Engineer: The target is the large ribosomal subunit protein bL25 (L25 domain-containing protein) from Paenibacillaceae: MSTCFQALQRMPMNRAGLKRLRNSGRLPAIVFGSETENVQIHLCAKEFGRWMRTGEGGMIRLNLENHGPMVVSLEAVQRDPVTQDYLHADFIRVKEEEIAQA
The starting minibinder is: SEITPREAAELFEEMEGNEEAIKAAFSSKKAYEEMLKAVRRGKEFDEYTVRWKLENAAEALEREGEFRRARRIRRELRR

Predicted structure:
């Protein structure tokens, strides 16, 4: 059973822009493993935090506007060491052949 | 000032061949190679995210004894 997040593509932002994005409840992230380009996105921080707390791990689905659904795995996450807030996440796209073998 | 894609590419190249630095910054070689390729082609990423990855890489390079490479990265991060 996989968790599914709704994601939106975004332009790169400066530090202030990323702070505003986080304050609006969105987690900035990067998706690697696309054939031609990395994709910079954001998704619901509350849902991400909830998923992280479940400990399920593994693959998740992203519904990315204009790119269709994709399966990714979490590669890295940056957290504020004091507040424990998530600051940024790296995902990597899982290829269809790897999905079939899982 | 901001780190340009060209500057980011040069700094990410300091990690080449050092698995611990790559793991510290990207968790995987695949993510490292993809981001390096993207910045070489001029793609812009969040400067904060680029700086965060470079700080992790420099720390790992220091642990691995690659002091010159780590110092170059840290010098650019002070900009």
């Amino acid at each position: 059973m996989s968790t599914c997040f709704q994601a939106l593509q975004r332009m790169p932002m400066n530090r202030a822009g990323l702070k505003r994005l986080r304050n609006s409840g969105r987690l900035p992230a990067i998706v690697f493993g696309s054939e031609t380009e990395n994709v910079q996105i954001h998704l619901c921080a509350k849902e991400f935090g909830r998923w992280m707390r479940t400990g399920e791990g593994g693959m998740i689905r992203l519904n990315l506007e204009n790119h269709g659904p994709m399966v990714v795995s979490l590669e890295a996450v940056q957290r504020d060491p004091v507040t424990q807030d998530y600051l940024h996440a790296d995902f990597i796209r899982v290829k269809e052949e790897e999905i079939a073998q899982a | 000032s901001e780190i340009t894609p060209r500057e980011a590419a040069e700094l990410f190249e300091e990690m080449e061949g050092n698995e611990e630095a790559i793991k510290a910054a990207f968790s995987s070689k695949k993510a490292y190679e993809e981001m390096l390729k993207a910045v070489r082609r001029g793609k812009e990423f969040d400067e904060y995210t680029v700086r965060w990855k470079l700080e992790n890489a420099a720390e790992a390079l220091e642990r691995e004894g690659e002091f010159r490479r780590a110092r170059r990265i840290r010098r650019e991060l002070r900009r």

Analyst: All structures and binding outcomes here are computer predictions, not measurements.

Engineer: Binder residues F26, A38 and R51 have no reliable contacts to go by. Where does a design with F26V, A38V and R51M stand against the start?

Analyst: Behind it in predicted binding, so the start remains the current lead. Neither design docks convincingly, so contacts cannot explain the decline.

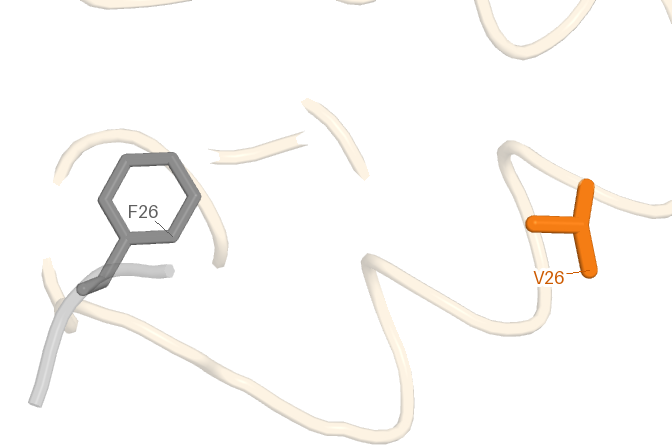
F26V is shown with the old binder overlaid on the new pose and no target residue close enough to draw; close-ups show old side chains gray, new ones orange and target residues blue. Only one of the repeated predictions is pictured each time, with dashes for its possible hydrogen bonds; the text goes by what most predictions agree on, which may be fewer bonds.

Engineer: Y48, in binder helix 4, also has no defined partner. Would Y48E count as affinity-maturing?

Analyst: Yes, predicted affinity rises greatly, and this becomes the current lead. The binder now docks, with E48 against target L18 and salt-bridged to target R22. Removing the bulky ring may matter more than adding the charge.

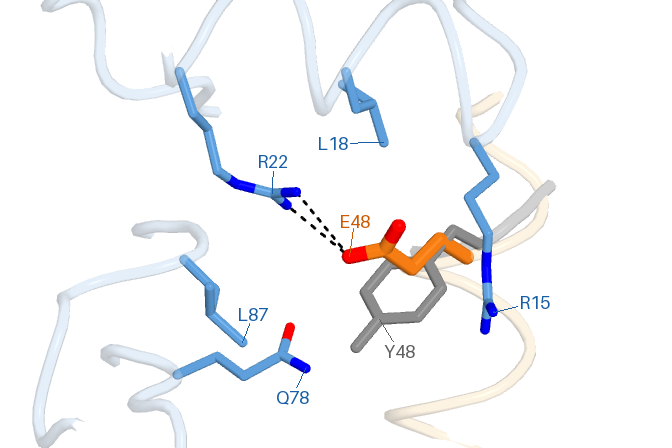
Y48E is shown with target R15, L18 and R22.

Engineer: Binder T49 rests against target H88. Should we expect T49H to help?

Analyst: No, expect no meaningful change, and threonine stays. Histidine hydrogen-bonds to target H88 and D90, but binder E44 and F45 lose contacts with target Q40, I30 and N38, perhaps cancelling the gain.

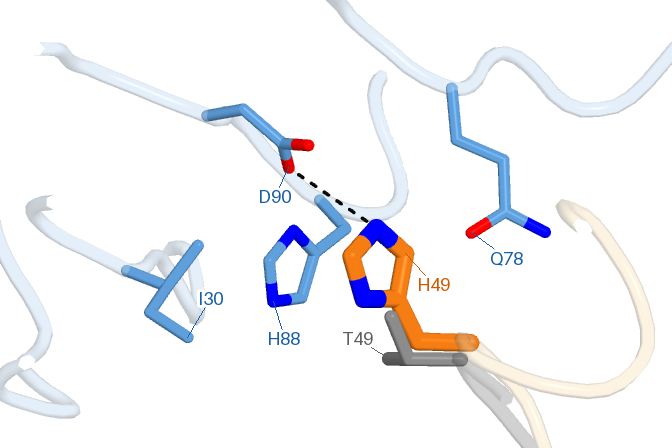
T49H is shown with target H88 and D90.

Engineer: Binder K30 touches target I92, E34 meets target F32 and G33, and K53 pairs with target D90. Where do K30E, E34R and K53Q leave us?

Analyst: Far behind the current lead in the predictions, with no dependable docking. Reversing two charges and removing another may upset the electrostatic match, though no single mutation can be blamed.

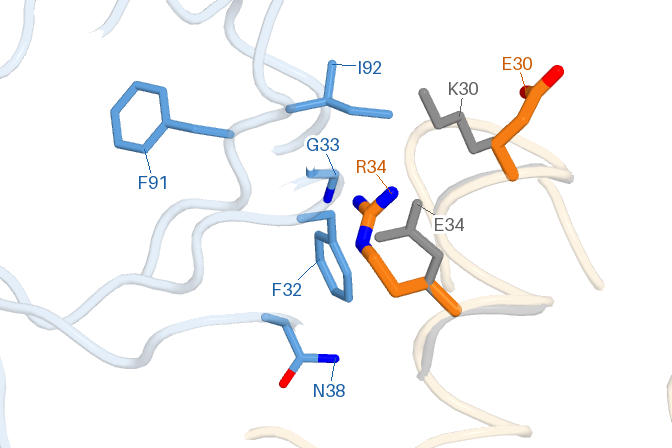
E34R and K30E are overlaid on the earlier pose near target F32, G33 and I92.

Engineer: Binder loop residue S27 hydrogen-bonds to the backbone of target E75. Does S27G mature affinity?

Analyst: Yes, predicted affinity improves, and the mutation is carried forward. Glycine only grazes target E75 and A76, while binder E34 loses its hydrogen bond to target G33 and binder E44 leaves target P12. Contacts don't explain the gain; glycine may let the loop turn more easily.

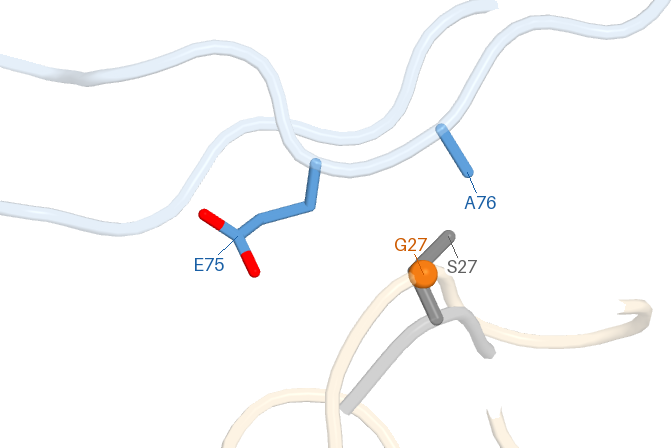
S27G is shown with target E75 and A76.

Engineer: Binder K43 contacts target N38, and E47 brushes target M13. Binder D46 salt-bridges target R10, hydrogen-bonds to the M13 backbone and touches L18. Should K43H, D46G and E47D improve things?

Analyst: No, expect a steep decline. H43 bonds to target Q40, G46 merely skims target M13, D47 has no stable partner, and binder T49 leaves target H88. Losing the aspartate's network is a plausible cause, but it isn't isolated here.

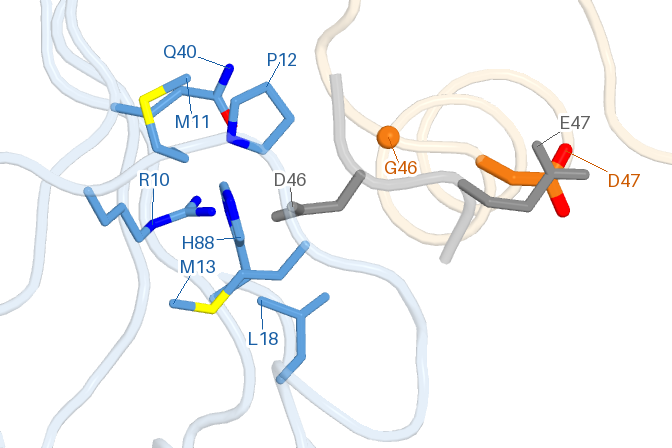
D46G and E47D are shown with target R10, M13 and L18.

Engineer: Binder E34 contacts target F32, G33 and N38, K43 bonds to target N38, and F45 lies against target I30 and Q40. How does a design with E34S, K43E and F45Y compare?

Analyst: It is predicted to be ahead and becomes the current lead. S34 restores the hydrogen bond to the target's G33 backbone, Y45 keeps the ring's packing and adds a bond to target N38, and E43 hardly reaches N38. Either new hydroxyl could contribute.

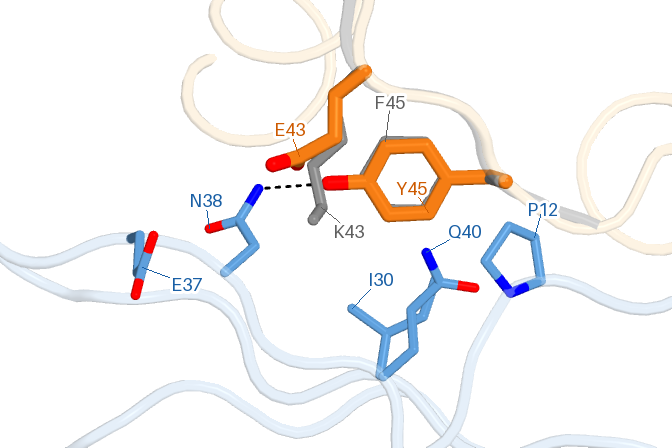
F45Y and K43E are shown with target I30, N38 and Q40.

Engineer: Binder D46 still engages target R10, M13 and L18. Is D46P affinity-maturing?

Analyst: No, it sharply erodes predicted affinity. Proline keeps only the L18 contact, and binder W52 shifts from target L87 to V77. The lost salt bridge and hydrogen bond probably matter, and proline may also strain the loop.

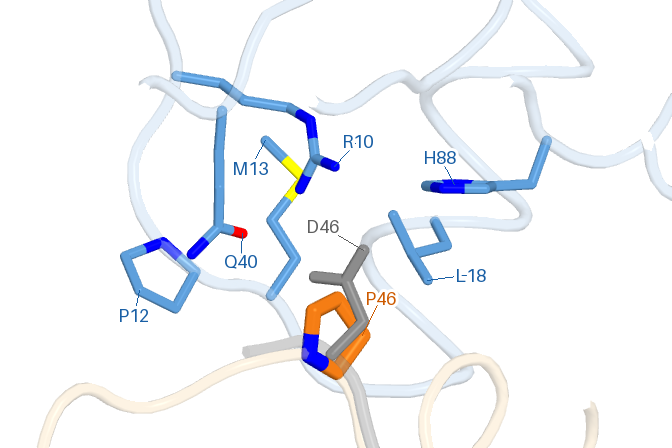
D46P is shown with target R10, M13 and L18.

Engineer: Binder F26 and S34 both touch target F32, and the backbone of binder E44 bonds to target Q40. Would you expect a gain from F26E, S34T and E44L?

Analyst: No, expect a large loss. L44 keeps the backbone bond, but T34 gives up target F32 and G33, E26 sits near the like-charged target D90, and binder W52 leaves target L87 and H88. Poorer packing and repulsion may both contribute.

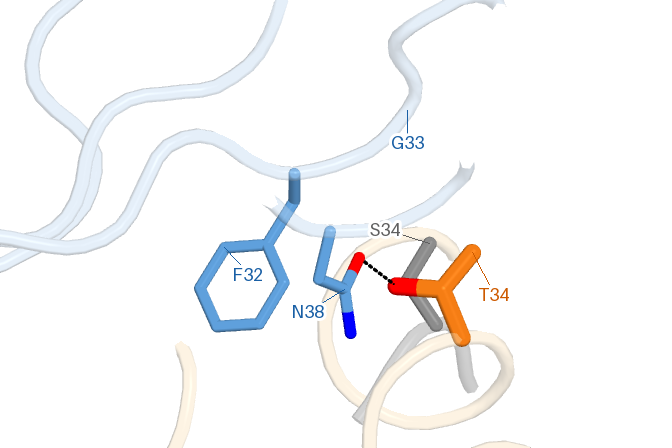
S34T is shown with target F32, G33 and N38.

Engineer: Where does D46M stand, replacing the aspartate that meets target R10, M13 and L18?

Analyst: Far behind the current lead in predicted binding, with no settled placement. As with proline, the likely problem is losing a short carboxylate suited to the target's arginine.

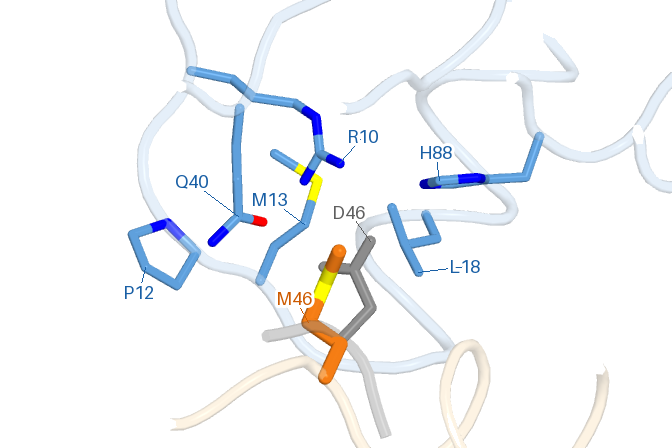
D46M is shown with target R10, M13 and L18.

Engineer: Binder S28 hydrogen-bonds to target E75, while binder S34 and M35 lie against target F32. Do S28N, S34A and M35Q mature affinity?

Analyst: No, predicted affinity falls steeply and the docking becomes uncertain. Removing two hydroxyls and placing an amide beside the aromatic ring could each be costly.

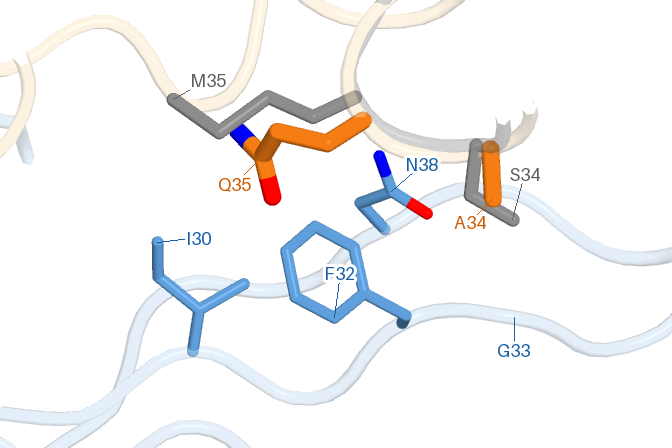
S34A and M35Q are overlaid on the earlier pose near target F32, G33 and N38.

Engineer: Should M35R alone, changing that helix 3 contact with target F32, improve the binder?

Analyst: No, expect a severe decline, with no reliable binding geometry. This hydrophobic patch probably accommodates methionine much better than a charged group that must shed water.

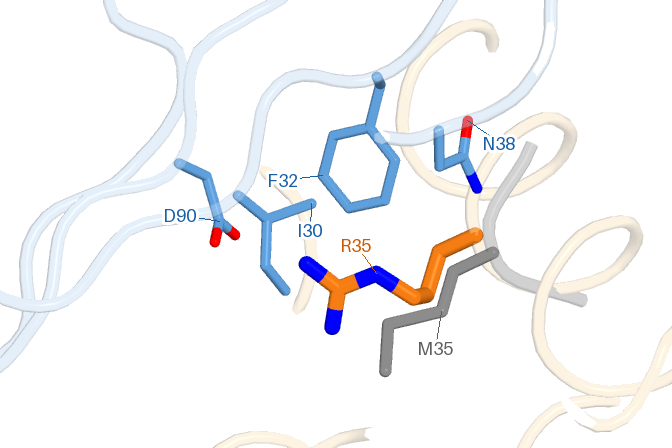
M35R is overlaid on the earlier pose near target I30 and F32.

Engineer: In the binder loop, E43 grazes target N38, E44 bonds to target Q40, and Y45 contacts target I30, N38 and Q40. Where do E43R, E44K and Y45N place the design?

Analyst: Behind the current lead, as modelled. R43 gains a salt bridge to target E37 and a bond to the N38 backbone, and K44 keeps the Q40 bond, but N45 makes only glancing contacts. Losing the ring's packing seems to outweigh the polar gains.

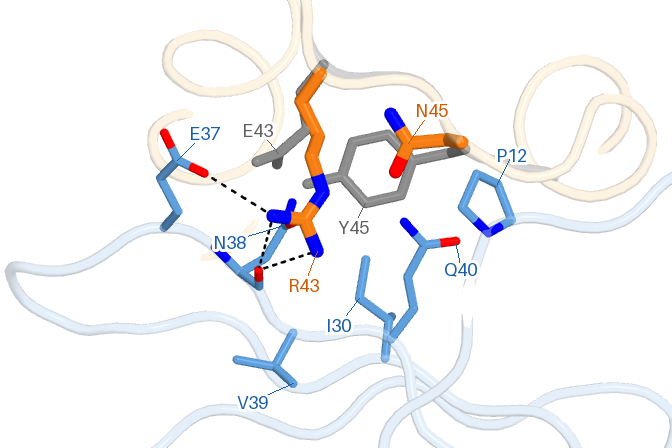
Y45N and E43R are shown with target I30, E37, N38 and Q40.

Engineer: Binder E48 touches target L18 and pairs with R22. Would E48V be affinity-maturing?

Analyst: No, predicted affinity stays flat, so glutamate is kept. Valine rests against target R15, while binder W52 trades target L87 and H88 for V77. The salt bridge appears dispensable.

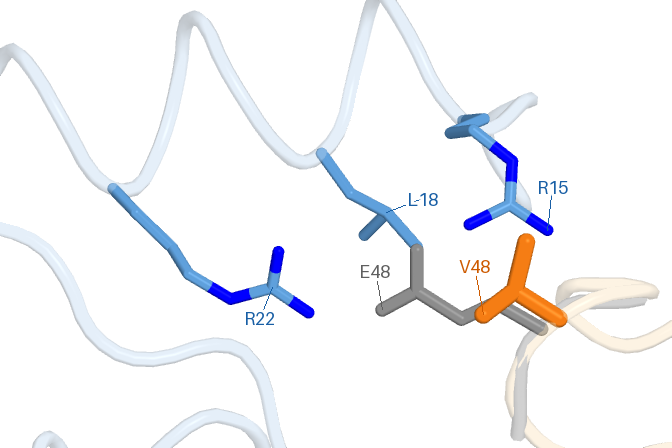
E48V is shown with target R15, L18 and R22.

Engineer: At that same site beside target L18 and R22, should E48Q help?

Analyst: No, expect about the same binding. Glutamine hydrogen-bonds to target R15 instead. Acidic, neutral polar and small hydrophobic residues all serve, suggesting the earlier gain came mainly from removing tyrosine.

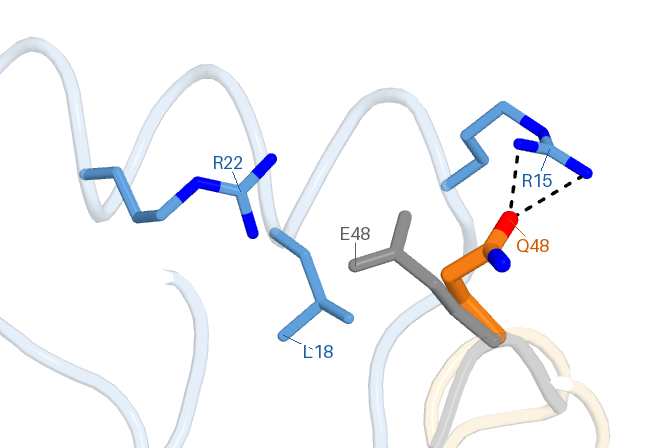
E48Q is shown with target R15, L18 and R22.

Engineer: Binder S34 touches target F32 and bonds to G33 and N38. How does S34Y compare with the current lead?

Analyst: Level in predicted binding, so serine stays. Tyrosine lies against target F32, G33 and I92 and keeps the N38 bond. That packing may offset losing the G33 hydrogen bond and bringing binder E43 near the like-charged target E37.

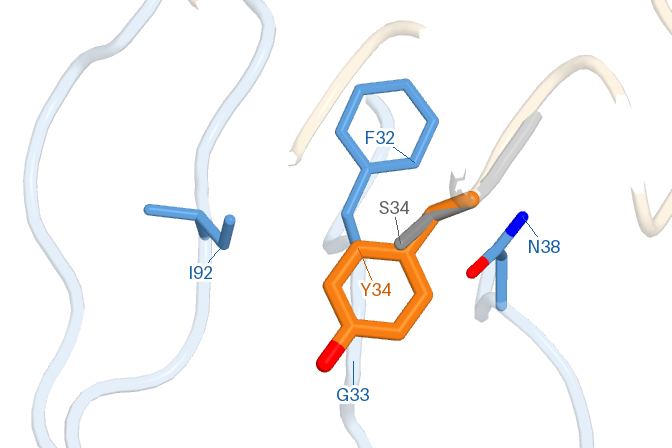
S34Y is shown with target F32, G33, N38 and I92.

Engineer: Binder F26 meets target F32, E48 meets target L18 and R22, and W52 covers target Q78, L87 and H88. Would F26Y, E48K and W52H mature affinity?

Analyst: No, they greatly erode predicted affinity, leaving no trustworthy pose. Shrinking the tryptophan, putting lysine near target arginines or adding a hydroxyl beside target F32 could each be responsible.

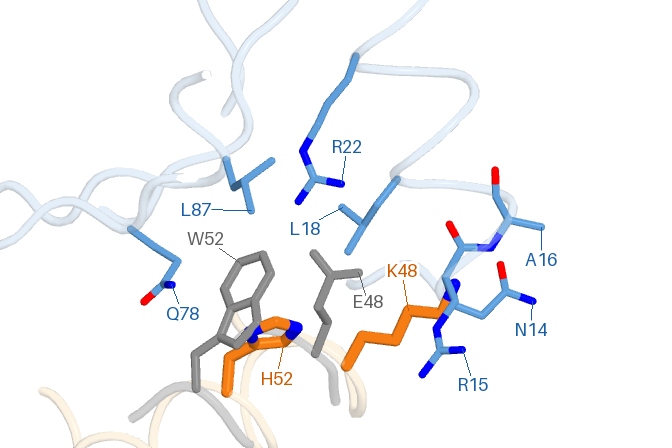
W52H and E48K are overlaid on the earlier pose near target R15, R22, Q78 and L87.

Engineer: Binder K53 forms a salt bridge with target D90. Should we expect improvement from K53H?

Analyst: No, expect a large decline, and the binder no longer docks clearly. Histidine is shorter and mostly neutral, so it probably cannot replace that charge pair.

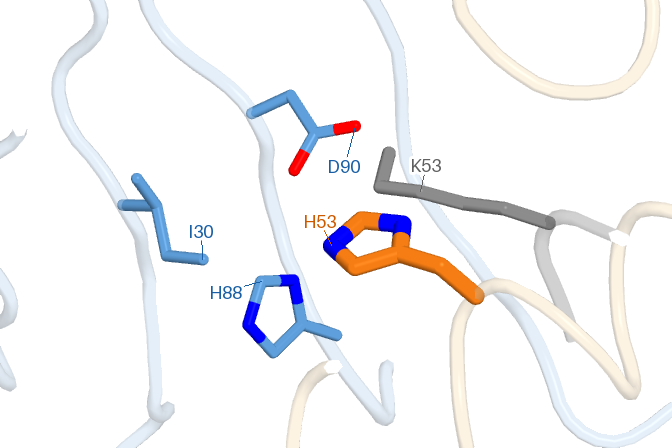
K53H is shown with target I30, H88 and D90.

Engineer: Which design is best overall?

Analyst: The one carrying S27G, E34S, K43E, F45Y and Y48E, which has a confident modelled interface and is predicted to bind far better than the start: SEITPREAAELFEEMEGNEEAIKAAFGSKKAYESMLKAVRRGEEYDEETVRWKLENAAEALEREGEFRRARRIRRELRR

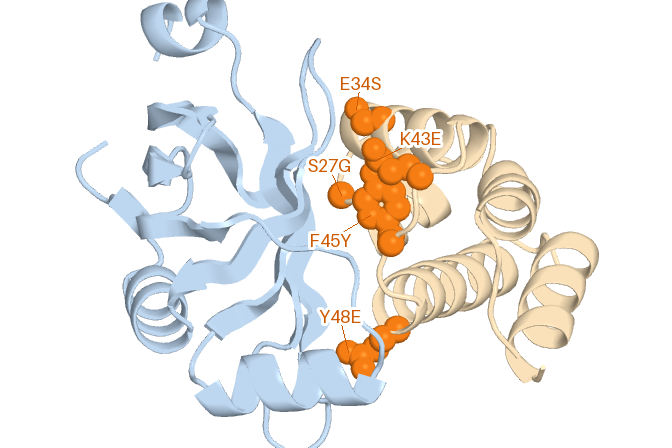
The final complex shows the target pale blue, the binder pale orange and side chains that differ from the start as orange spheres.

Engineer: What does this target want from a binder?

Analyst: The predictions favor two charged anchors on the binder: aspartate at 46 for target R10 and the M13 backbone, and lysine at 53 for target D90. They also favor hydrophobic cover for target F32, most clearly from binder M35. Binder F26 on that same ring, Y45 on target I30 and Q40, and W52 on target Q78, L87 and H88 look useful too, though their evidence comes from combined mutations.

Elsewhere on the binder, glycine is preferred to serine at 27, position 34 accepts serine or tyrosine, and 48 accepts glutamate, glutamine or valine. The predictions argue against tyrosine at 48, arginine at 35, replacing either anchor, or trading aromatic packing for extra polar contacts.